# A helical minibinder against bacterial L-rhamnose mutarotase

The binder covers a patch of L-rhamnose mutarotase formed by a loop near the start of the chain and the end of a later helix. The patch offers tyrosine and proline rings to pack against, along with polar side chains and exposed backbone for hydrogen bonding.

Target sequence: MERVASIMYLYPGNKEEYKKRHDELWPEMKEALKAHGAANYSIFLDEKTDTLFAYVEVEDKAIYDKIAETEICQKWWKYMAPIMKSNPNNSPVAVDLKEVFYLA

Starting binder, 90 residues: NRPEEDLIQMGRNLARNILNDPDFDMDSAKVYLRAMLNTARQYGMEEAARFLEALLKNTTFEELKRMAKLFMEDLEAFMEMAREYLREHQ

At the outset, the binder's first helix rests on target Tyr11. Its second helix runs across target Pro12, Gly13, Asn14, Pro82 and Ile83, and the loop between the helices reaches target Lys78.

All structures here are predicted, and every outcome is computed from their interfaces rather than measured. Each round mutates the parent, meaning the best design so far, and is compared with it.

## Round 1: G44K

G44K leaves the ranking essentially unchanged, and the parent stays. Neither glycine nor lysine at this binder loop position makes a lasting contact with the target, so the added charge appears to have no partner.

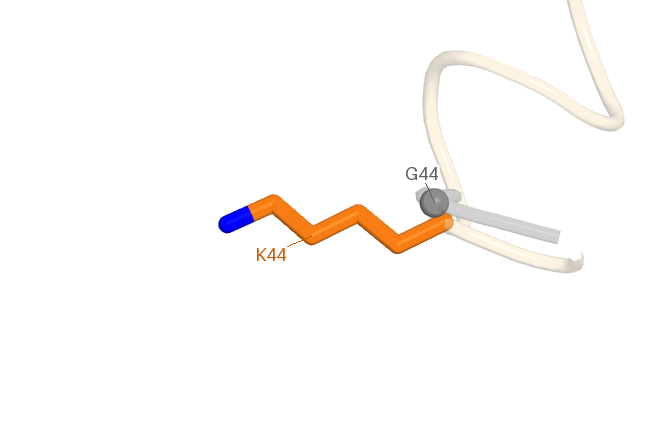
Close-up of G44K with the old side chain in gray and the new one in orange; target residues, blue in these close-ups, are too distant to be drawn here. In every panel, a dashed line is a polar contact in that particular model; the description keeps to bonds found in a majority of the models.

## Round 2: Q9E

Q9E ranks higher and becomes the parent. Binder Gln9, on the first helix, only grazes target Tyr11, whereas Glu9 packs against it and forms a hydrogen bond. Glutamate has much the same reach as glutamine, but its carboxylate is a stronger acceptor for a tyrosine hydroxyl, which probably explains the gain.

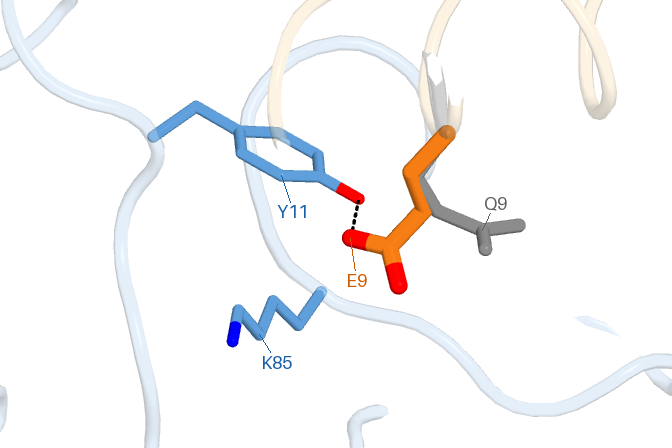
Q9E shown with target Tyr11 and Lys85.

## Round 3: M10Q

With M10Q the modelled interface deteriorates, so the mutation is dropped. Binder Met10 packs on target Tyr11 from the first helix. Gln10 keeps that contact and adds a hydrogen bond to the backbone of target Pro82. The extra bond evidently does not compensate for replacing methionine, perhaps because an amide is costly to strip of water and fits the ring less well.

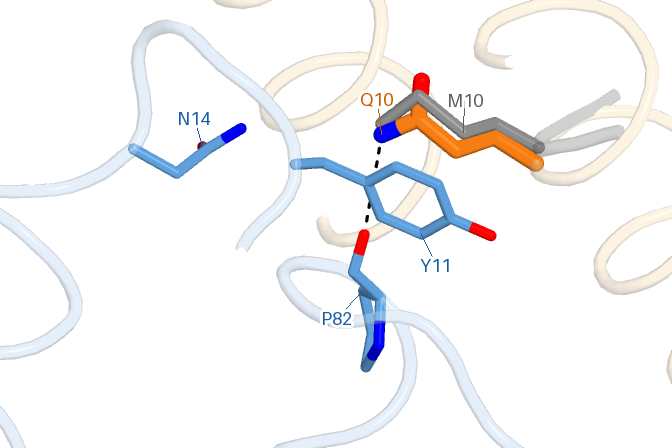
M10Q shown with target Tyr11, Asn14 and Pro82.

## Round 4: D21W/N38Y

D21W/N38Y ranks far lower and is discarded. In the parent, binder Asp21 forms a salt bridge from its loop to target Lys78, while Asn38 on the second helix packs on target Gly13 and hydrogen-bonds to Asn14. The variant cannot be placed reliably on the target, so its contacts are unknown. Both mutations swap a small polar group for a bulky ring, and either could be responsible.

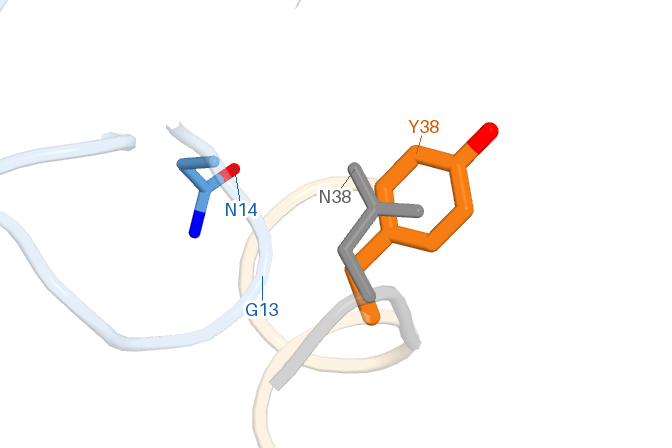
N38Y shown with target Gly13 and Asn14.

## Round 5: N38F

N38F is predicted to destabilize the complex and is not kept. Binder Phe38 packs on target Gly13 and Asn14, but it cannot make the hydrogen bond that Asn38 offers to Asn14. This single mutation suggests that a polar partner serves this part of the target loop better than added nonpolar surface.

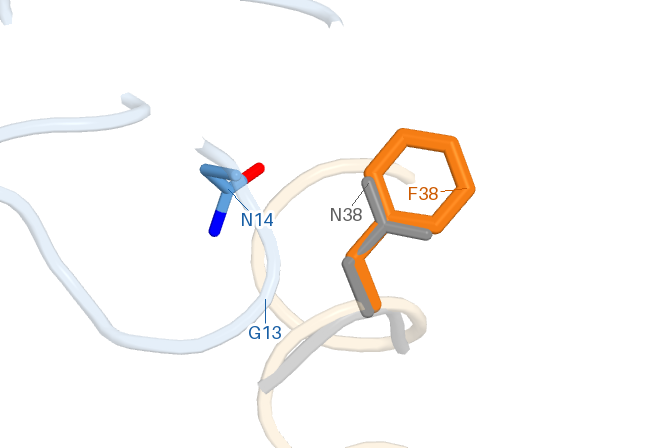
N38F shown with target Gly13 and Asn14.

## Round 6: V31W/A35Y

V31W/A35Y falls far below the parent and is set aside. On the parent's second helix, Val31 packs on target Pro82, and Ala35 sits against Pro82 and Ile83 while its backbone hydrogen-bonds to target Asn14. The variant yields no trustworthy binding arrangement. Large aromatics plausibly crowd a place where the helix approaches the target closely, though their separate effects are unknown.

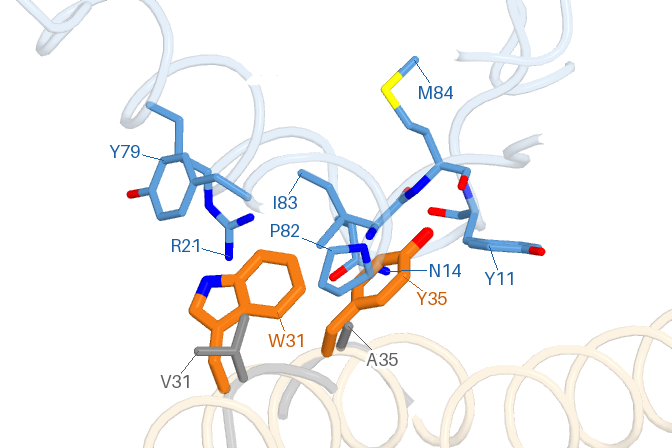
V31W/A35Y laid onto the parent's pose, with target Tyr11, Asn14, Arg21, Tyr79, Pro82, Ile83 and Met84.

## Round 7: A35M/N38Q

A35M/N38Q also ranks far lower, and the parent stands. The prediction is too uncertain to assign new contacts. Methionine demands more room than binder Ala35 at target Pro82 and Ile83, and glutamine carries the amide of binder Asn38 one carbon farther out. Either extension could upset the hydrogen bonding to target Asn14.

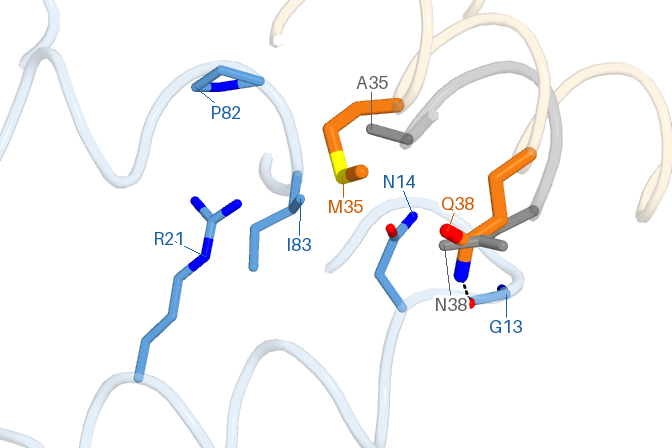
A35M/N38Q shown with target Gly13, Asn14, Arg21, Pro82 and Ile83.

## Round 8: M10L/T39A

The modelled interface deteriorates sharply with M10L/T39A, which is rejected. No dependable pose emerges. Binder Thr39, on the second helix, hydrogen-bonds to target Asn14 and the backbone of Pro12, and alanine has no hydroxyl for that role. This is a plausible cause, but leucine also reshapes the side chain that binder position 10 presents to target Tyr11.

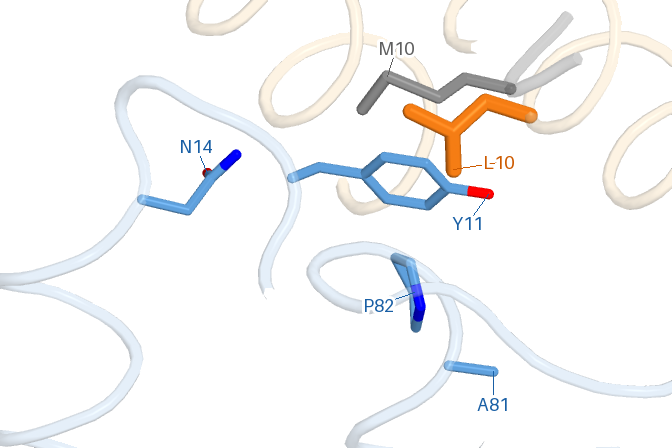
M10L shown with target Tyr11, Asn14, Ala81 and Pro82.

## Round 9: Q42K/Y43M

Q42K/Y43M is predicted to stabilize the complex, and both mutations enter the parent. Late in the second helix, Lys42 packs on target Pro12 and Gly13 as Gln42 did, and Met43 takes over from Tyr43 against Pro12. The new contact appears elsewhere, as binder Asn13 hydrogen-bonds to target Tyr11. The flexible side chains may let the binder settle more favorably, but neither can be credited alone.

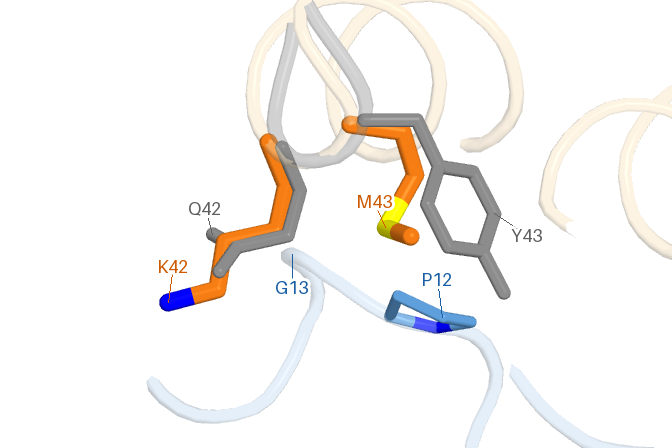
Q42K/Y43M shown with target Pro12 and Gly13.

## Round 10: E9D/M10V

The modelled interaction gets much weaker with E9D/M10V, so the parent is retained. Binder Asp9 still hydrogen-bonds to target Tyr11 but loses the packing that Glu9 provides. Val10 still touches the ring, while the bond from binder Asn13 disappears. Shortening both neighbors probably loosens the fit around Tyr11, and valine is also a poorer helix former than methionine.

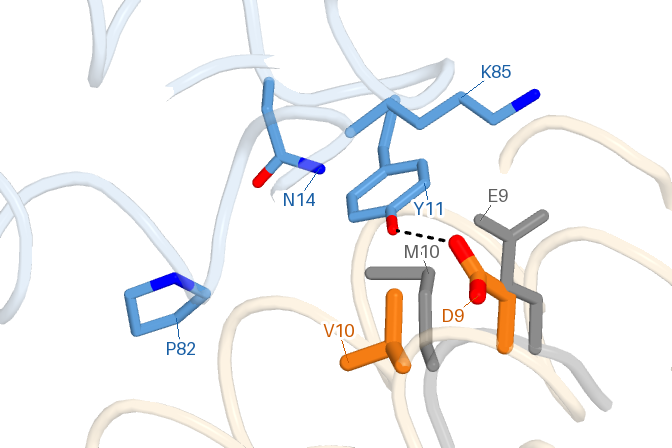
E9D/M10V shown with target Tyr11, Asn14, Pro82 and Lys85.

## Round 11: Y32I

Y32I ranks lower and is not carried forward. Like Tyr32, Ile32 packs on target Pro82 from the second helix. However, binder Val31 and Ala35 lose their contacts with that proline, and binder Asn13 loses its bond to target Tyr11. Aromatic rings pack well against proline, and these wider losses suggest that Tyr32 helps seat the whole binder.

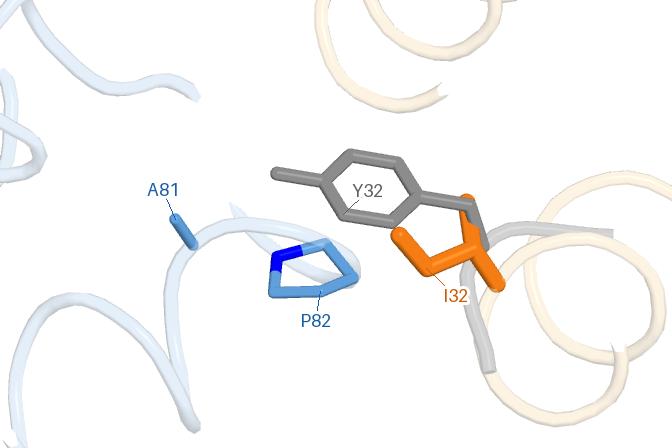
Y32I shown with target Ala81 and Pro82.

## Round 12: M10F/Y32E

M10F/Y32E is predicted to destabilize the complex severely and is dropped. The model finds no convincing placement for the variant. Phenylalanine puts a rigid ring where binder Met10 meets target Tyr11, and glutamate puts a charge where binder Tyr32 covers target Pro82. Losing the tyrosine is unfavorable in round 11 too, but the phenylalanine's share remains unknown.

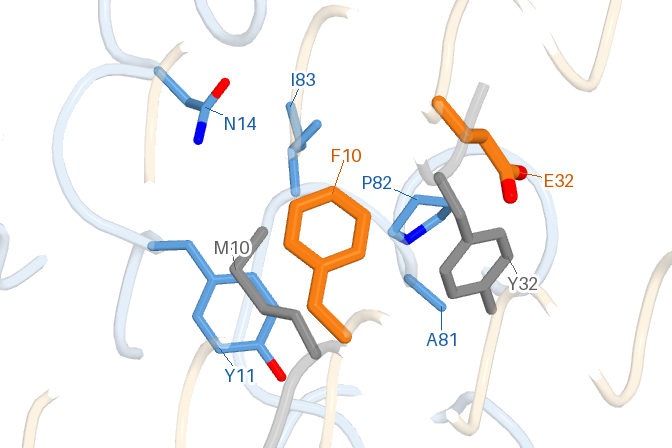
M10F/Y32E shown with target Tyr11, Asn14, Ala81, Pro82 and Ile83.

## Round 13: D6G/D21E

D6G/D21E weakens the modelled interaction, leaving the parent in place. Binder Asp6, early in the first helix, packs on target Tyr11 and Pro12, whereas Gly6 only brushes Tyr11. Binder Glu21 keeps its charge but fails to hold the salt bridge to target Lys78. New packing between binder Glu9 and target Lys85 does not rescue the variant. Either loss could matter, as could glycine's tendency to loosen a helix.

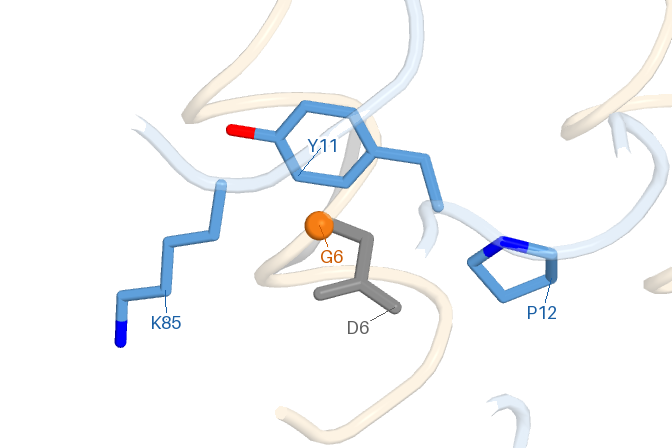
D6G shown with target Tyr11, Pro12 and Lys85.

## Round 14: D6I/V31D

The modelled interface improves with D6I/V31D, which becomes the parent. Binder Ile6 covers target Tyr11 and Pro12 as Asp6 did, now with a nonpolar side chain suited to those rings. Binder Asp31 trades valine's packing on target Pro82 for a salt bridge to target Arg21. Both changes make chemical sense, but this round cannot divide the gain between them.

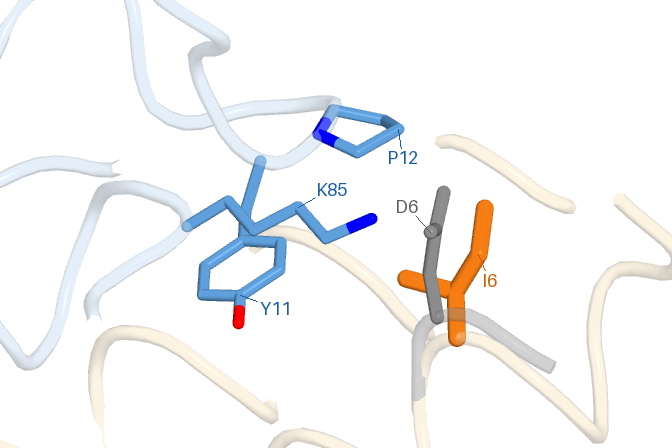
D6I shown with target Tyr11, Pro12 and Lys85.

## Round 15: I6D/M10L

I6D/M10L ranks lower and is rejected. Back as aspartate, binder residue 6 touches target Tyr11 but no longer Pro12. Leu10 packs on Tyr11 and also reaches target Pro82, yet binder Asn13 loses its bond to Tyr11. The result fits a preference for Ile6, for Met10 or for both.

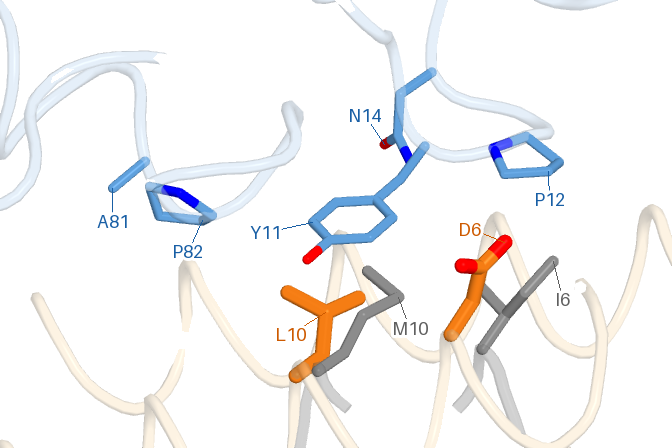
I6D/M10L shown with target Tyr11, Pro12, Asn14, Ala81 and Pro82.

## Round 16: I6V/D21E

I6V/D21E ranks about level with the parent, which is kept. Binder Val6 makes only glancing contact with target Tyr11 and Pro12, and Glu21 again has no stable partner. The salt bridge to target Lys78 therefore seems dispensable here, perhaps because it is exposed to water. By inference, the glycine is the likelier cause of the decline in round 13.

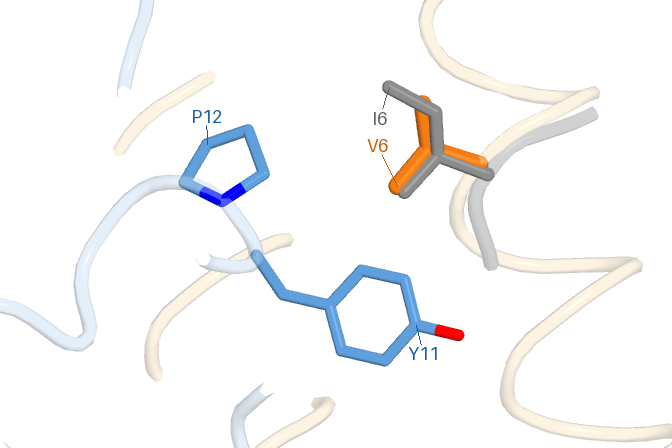
I6V shown with target Tyr11 and Pro12.

## The best design

The best design comes from round 14 and carries D6I/Q9E/V31D/Q42K/Y43M. It ranks far higher than the starting binder, and its interface is predicted with confidence.

Final sequence: NRPEEILIEMGRNLARNILNDPDFDMDSAKDYLRAMLNTARKMGMEEAARFLEALLKNTTFEELKRMAKLFMEDLEAFMEMAREYLREHQ

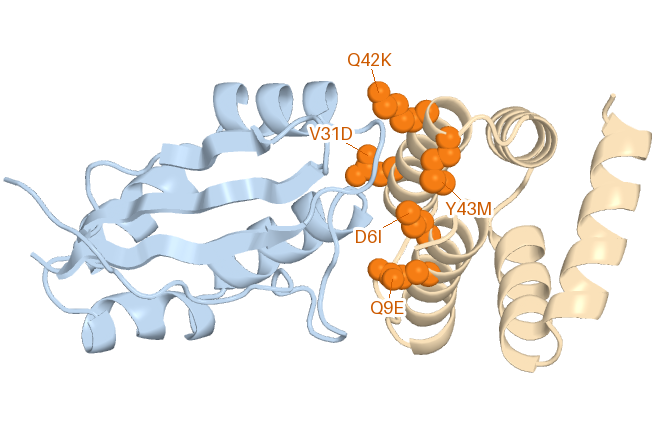
The whole final complex, with the target in pale blue, the binder in pale orange and the side chains that differ from the start as orange spheres.

## What this target wants

Around target Tyr11, the predictions favor nonpolar packing together with hydrogen bonds. The binder supplies these with isoleucine at 6, where valine seems tolerable, glutamate at 9, methionine at 10 and asparagine at 13. Every variant that replaces Met10 ranks lower, although only glutamine is tested alone.

Along target Pro12, Gly13 and Asn14, the models favor compact side chains and preserved hydrogen bonds, provided by binder Ala35, Asn38 and Thr39. The evidence is most direct for Asn38, since the others change only in pairs. Binder Lys42 and Met43 are favored as a pair over Pro12 and Gly13.

At target Pro82, the predictions prefer tyrosine at binder position 32. Beside it, Asp31 pairs with target Arg21, a contact favored in combination with Ile6. The salt bridge from binder Asp21 to target Lys78 appears optional, and lysine at binder position 44 adds nothing evident.

The predictions argue against enlarging binder positions 35 and 38, removing the hydroxyl at 39 or the ring at 32, shortening 9 and 10 together, and probably placing glycine at 6. They also caution against judging a mutation by a new contact, since Gln10 and Phe38 each gain one and still rank lower.